A minibinder for an RTX toxin-activating lysine-acyltransferase

The target is an RTX toxin-activating lysine-acyltransferase from Pseudomonadota.

Target sequence: MSYIRETIRGKDEWTVYEQIGFAVSCMLYNRNYSLYPVLTIQYWTEYAIQHNQIKFLFDSRGFPLAYITWAYLEADTEARLLRDPEFRLHPSEWNEDGRIWILDFCCKPGFGRKVIDYLIQLQPWGEGEVRWLSRRKKIVTYIPERLHKT

Starting binder sequence: MSYLKIPRKISYEEALKKLEEYVKSVGEHSKLANIVLREVKKGELTKEEGYELRDKLLEELQAERDYIMKKKMFYLLYYFHKLIKKMKSKKKQ

All structures and effects on binding described here come from computational prediction, not from laboratory measurement.

The first step is D55M in the binder's third helix. Versus the parent, here the starting design, it is predicted to bind far worse. D55 only grazes the target's H90, yet with methionine there the binder has no reliable placement. So faint a contact does not explain so large a loss, and the parent is kept.

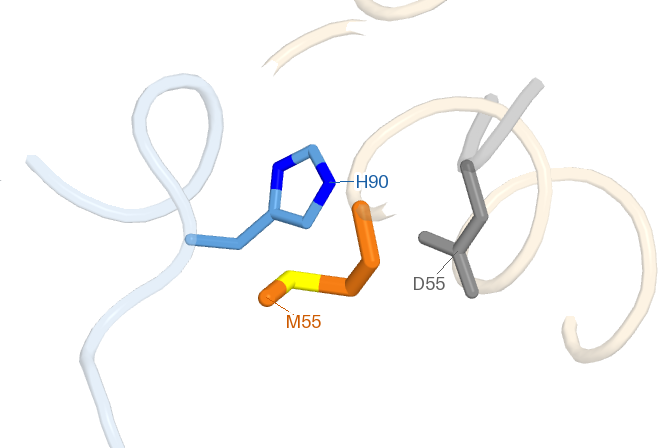
D55M is overlaid on the parent's pose near target H90, with the old side chain gray, the new one orange and the target's residues blue. Only one of the repeated predictions is pictured each time, with dashes for its possible hydrogen bonds; the discussion ignores those that don't recur across predictions.

Following F74I in the fourth helix, the modelled complex shows improved binding. The phenylalanine rests against the target's Y47 and P91, whereas isoleucine makes no lasting contact. Elsewhere, binder M1 gains packing against target T15, and binder L4 against target H51. The smaller side chain may help indirectly, by letting the N-terminal loop settle. This variant becomes the parent.

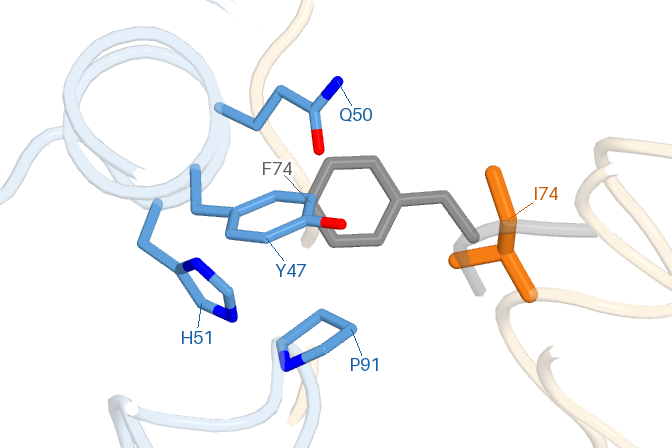
F74I is shown with target Y47, Q50, H51 and P91.

Next to the parent, the D55E variant is predicted to bind the target worse. The longer acid reaches target H90, packing against it and forming a hydrogen bond, but binder R54 now lies close to target R80. Repulsion between these arginines may outweigh the new bond. D55 stays.

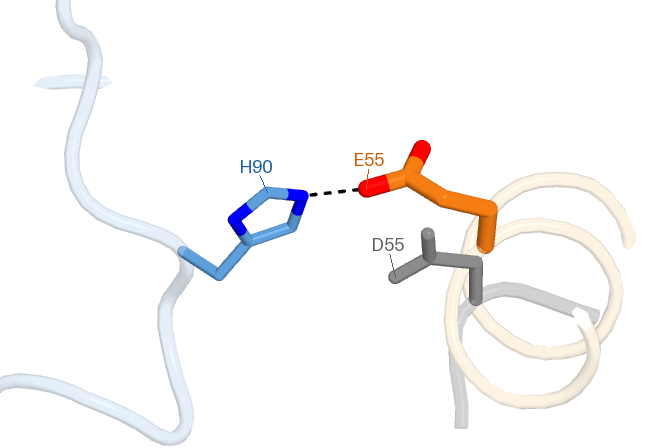
D55E is shown beside target H90.

In terms of predicted binding, L4W leaves the binder about on par with the parent. L4 pairs its backbone with that of target Q50 and lies against Q50 and H51. Tryptophan keeps all this, reaches target Y47 and adds a hydrogen bond to Q50. The extra contacts bring no clear benefit, suggesting that leucine already supplies what matters here, and the substitution is not kept.

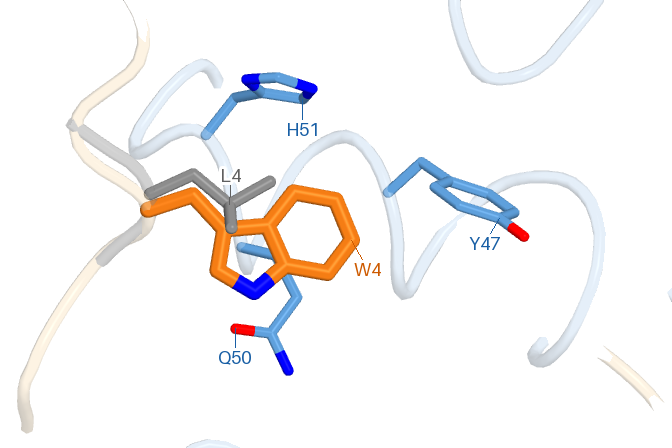
L4W is shown with target Y47, Q50 and H51.

The next step is R8D+K85E, and the expectation is that it greatly weakens binding. In the parent, R8 lies against the target's Y72, N95 and E96, while K85 forms salt bridges with the target's D76 and E96. The variant finds no dependable binding mode. Acids facing this acidic surface are probably repelled, although neither substitution can be blamed individually. Both are discarded.

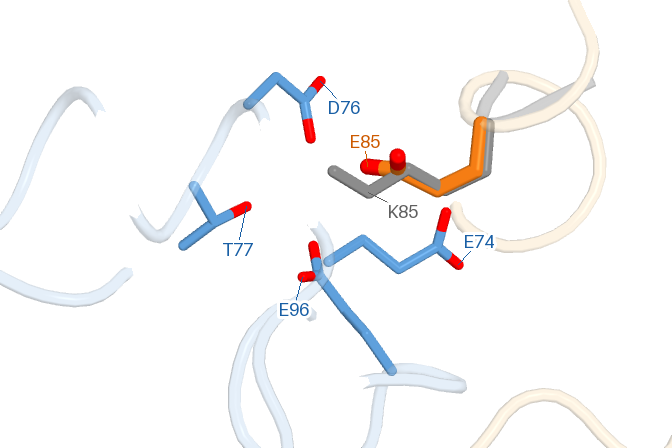
K85E is overlaid on the parent's pose with target E74, D76, T77 and E96.

With Y3H installed, the design is expected to prove an inferior binder. Tyrosine hydrogen-bonds to the target's Q19 and touches its I49 and N52, while histidine keeps only the N52 contact. Binder L4 also loses its packing with target H51. The smaller ring seems unable to span this site, so Y3 remains.

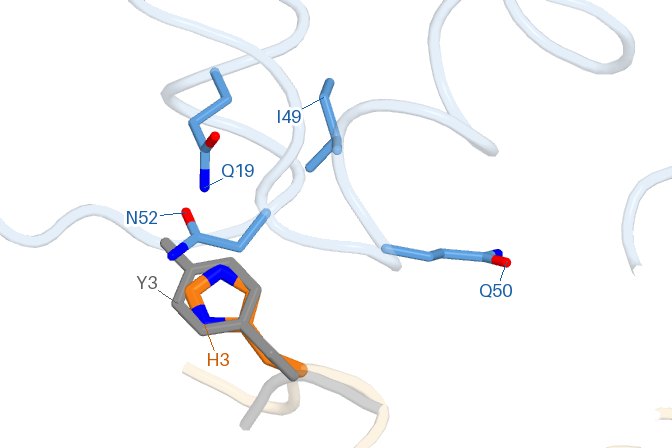
Y3H is shown with target Q19, I49, Q50 and N52.

Versus the parent, R8K is predicted to bind about equally well. Lysine gives up target Y72 but hydrogen-bonds to the target's N95 and the backbone of E96. Binder K9 gains a salt bridge to target D97, while binder Y51 and Y78 lose hydrogen bonds. With the positive charge preserved, gains and losses appear to cancel, and the parent stands.

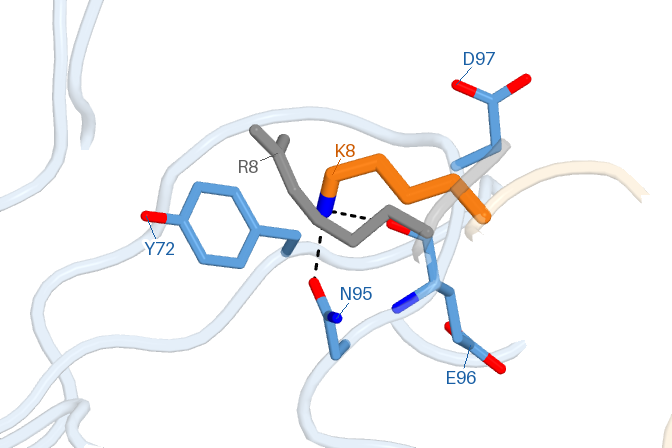
R8K is shown with target Y72, N95, E96 and D97.

Following S2N+Y78N, the complex shows improved binding in the prediction. Position 2 has no stable contact before or after. N78 keeps the tyrosine's hydrogen bonds to the target's H51 and P91 backbone and still touches S92, but no longer packs against H51 or P91. The binder shifts, bringing its R54 into a hydrogen bond with target S92 and its L61 against target P91, while its M1 and Y3 lose some contacts. A compact polar residue may permit a better seating, but the two substitutions are not tested apart. Both pass into the new parent.

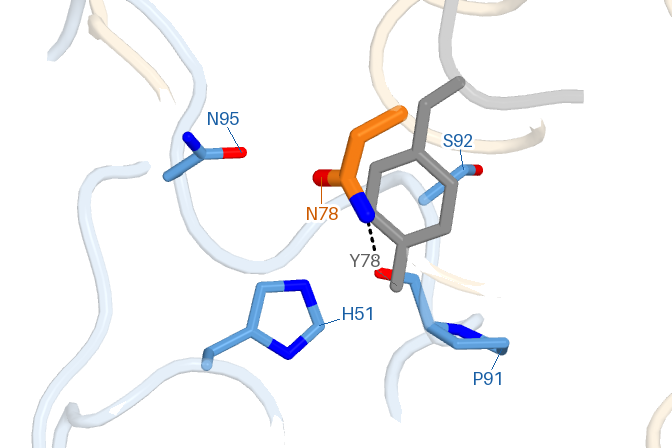
Y78N is shown with target H51, P91, S92 and N95.

Next to this parent, the I6V variant is computed to bind far worse. I6 makes a backbone hydrogen bond to target N95 and also packs against it; with valine, no convincing complex forms. The shorter side chain may support the loop less well in this particular parent, though the contacts hardly account for the size of the effect. The parent is unchanged.

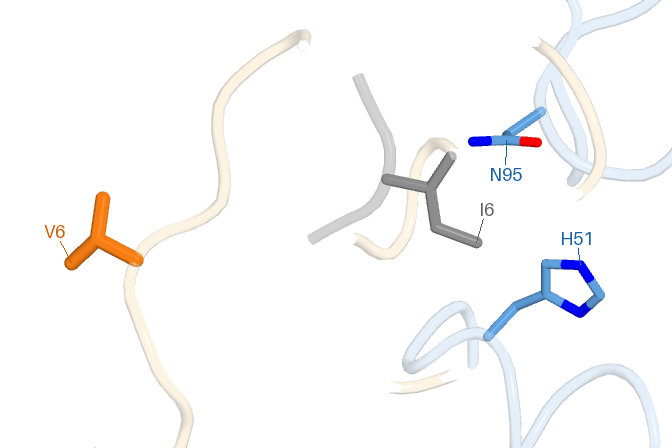
I6V is overlaid on the parent's pose with target H51 and N95.

In terms of predicted binding, L77N makes the binder far inferior to the parent. L77 only brushes the target's P91 and S92, yet asparagine leaves the binder's position uncertain. The cause may lie within the binder, since asparagine is more polar than leucine and less favorable in a helix. L77 is retained.

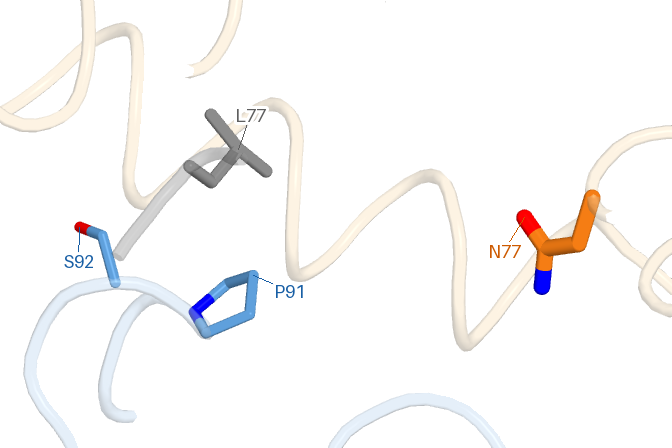
L77N is overlaid on the parent's pose with target P91 and S92.

For R54I, the prediction is that binding weakens sharply. The arginine lies against the target's H90, hydrogen-bonds to its S92 and forms a salt bridge with its E93. Short, nonpolar isoleucine can supply neither polar interaction, which probably explains why the variant has no well-defined docking position. It is set aside.

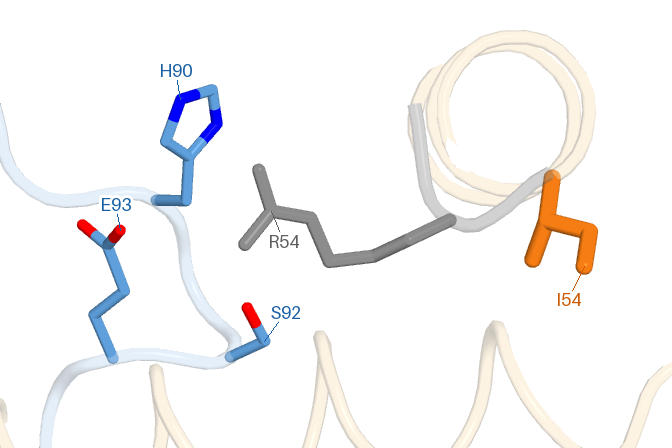
R54I is overlaid on the parent's pose with target H90, S92 and E93.

With I6V+Q62E+K71Q+I74L installed, the design is expected to prove a superior binder. E62 trades the glutamine's contacts with target Q42 and Y43 for a salt bridge to target R88. Q71 hydrogen-bonds to target Q50, which the lysine only leaned on. L74 touches the target's Y47, Q50 and P91, where isoleucine reached just Q50, and binder M1 gains packing with the target's T15, V16 and I49. V6 keeps the backbone bond to target N95. Valine was very damaging alone, so the other substitutions presumably compensate, though none can be singled out. All four are carried forward.

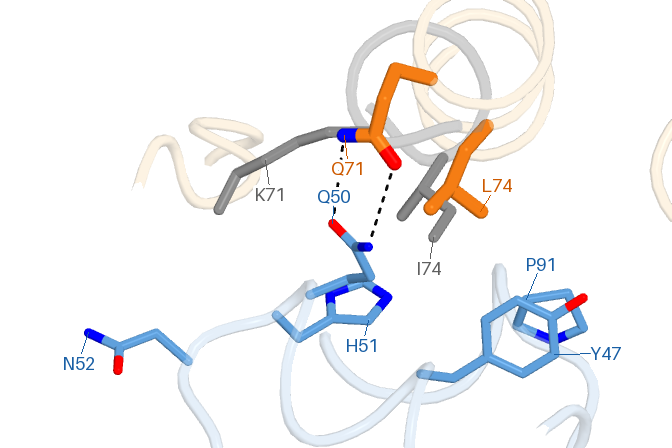
I74L and K71Q are shown with target Y47, Q50, H51, N52 and P91.

Versus the new parent, R8K is predicted to bind about equally well. Lysine covers the target's Y72, N95 and E96 as arginine does and adds D97, while binder K85 loses its packing against target E96. Either long, positive side chain seems to serve at this acidic loop. R8 stays.

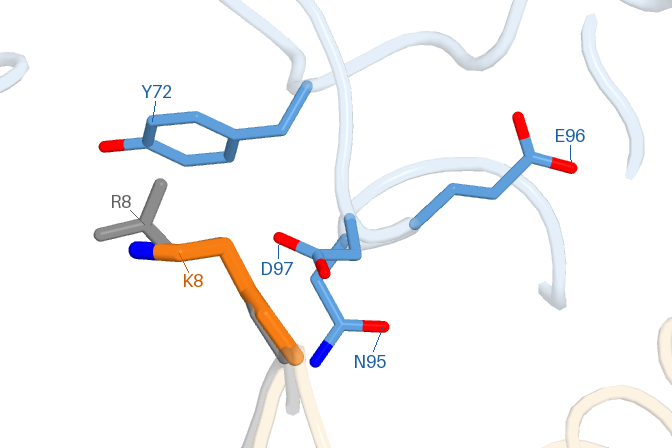
R8K is shown with target Y72, N95, E96 and D97.

Following R54S+Y67N+N78E+K85N, the modelled complex shows impaired binding. S54 loses the salt bridge to target E93, and N85 loses those to target E74, D76 and E96. Position 67 is marginal to the interface with either residue, while E78 gains a hydrogen bond and packing with target H51. The lost charge pairs are a likely cause, although the step does not isolate them. None of these substitutions is kept.

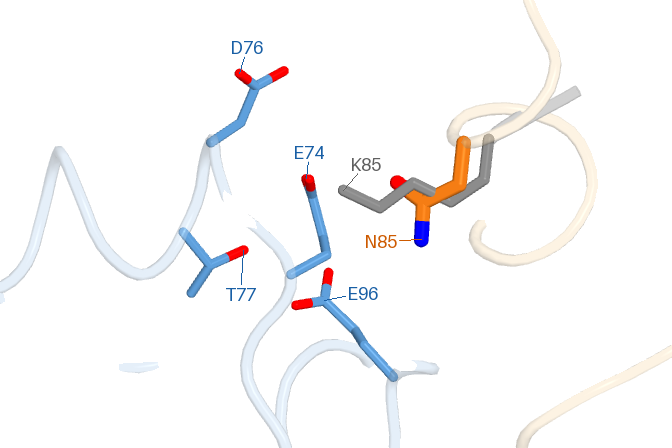
K85N is shown with target E74, D76, T77 and E96.

Next to the parent, the Y3Q+L77Q variant is predicted to bind far worse. In the parent, Y3 engages the target's Q19, I49 and N52, and L77 rests on target H90. With two glutamines, no trustworthy arrangement emerges. Either substitution could be responsible, since earlier replacements at both positions also fared poorly. The parent stands.

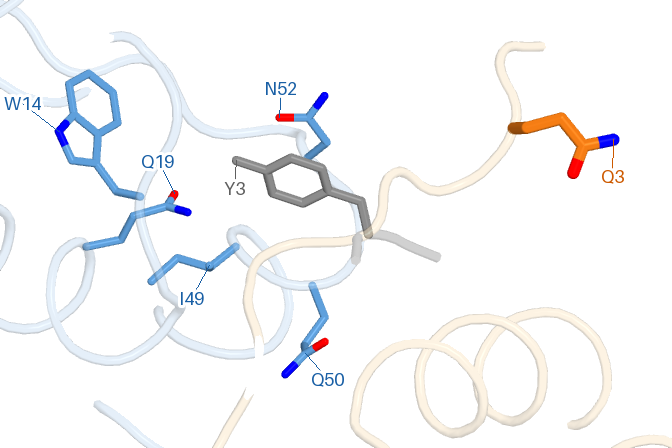
Y3Q is overlaid on the parent's pose with target W14, Q19, I49, Q50 and N52.

In terms of computed binding, L61W+H81T makes the binder far inferior to the parent. W61 packs against target Y47, which leucine scarcely reaches. T81 keeps the histidine's contacts with target S92 but loses its hydrogen bond to target E96, and binder R54 again approaches the like-charged target R80. The lost bond, the repulsion or the bulk of tryptophan could each contribute. The pair is dropped.

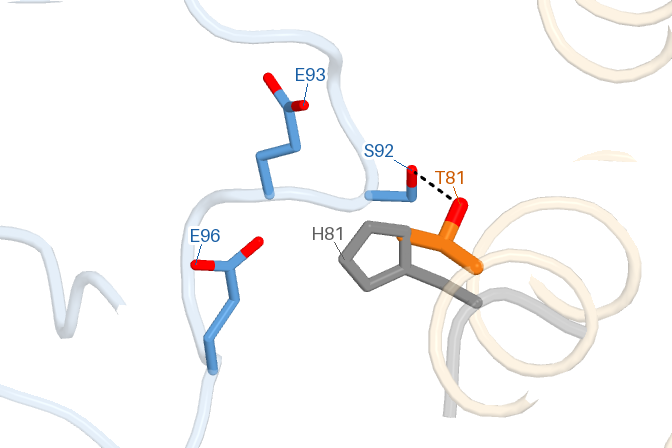
H81T is shown with target S92, E93 and E96.

For N2Y+V6L, the expectation is that binding weakens. N2 lightly touches target Q50, and tyrosine finds no regular partner there. L6 keeps the backbone bond to target N95. Binder M1, however, loses its packing against the target's I49 and Q50, so one or both substitutions may unsettle the N-terminal loop. Neither is adopted.

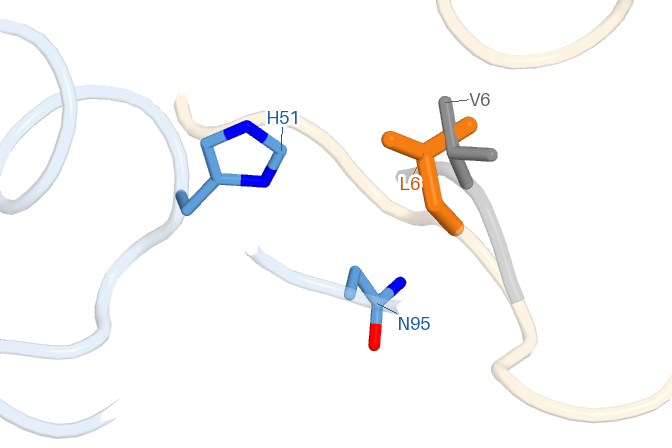
V6L is shown with target H51 and N95.

The best design overall is the starting binder with S2N+I6V+Q62E+K71Q+F74L+Y78N. It is predicted to bind far better than the start, and its interface is modelled with confidence.

Final binder sequence: MNYLKVPRKISYEEALKKLEEYVKSVGEHSKLANIVLREVKKGELTKEEGYELRDKLLEELEAERDYIMKQKMLYLLNYFHKLIKKMKSKKKQ

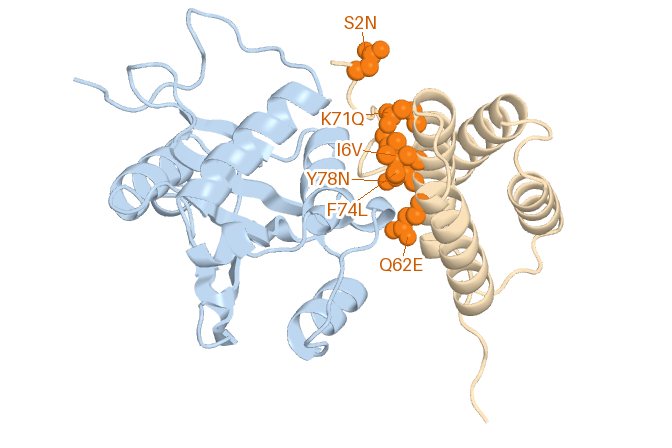
The whole final complex is shown with the target pale blue, the binder pale orange and the side chains that differ from the start as orange spheres.

Against this target, the predictions favor long, positive side chains facing the acidic surface: binder R54 at target E93, binder K85 at target E74, D76 and E96, and arginine or lysine at binder position 8. Nearby, they favor keeping the binder's D55 and L77, and the best design also retains L58 against the target's H90 and P91 and H81 bonded to its S92 and E96.

In the binder's N-terminal loop, they favor tyrosine at position 3, with M1 packed against the target and positions 4 and 6 making backbone bonds to target Q50 and N95. Leucine suffices at position 4, while valine at position 6 depends on its context. Position 74 does better with an aliphatic residue than with phenylalanine. Binder E62 facing target R88, and the amides Q71 and N78, are supported only as parts of combinations.

The predictions discourage placing acids at binder positions 8 and 85 together, removing the charge at 54, lengthening the side chain at 55 and making 77 polar. Substitutions that bring binder R54 close to target R80 also fare poorly, even when they add contacts of their own.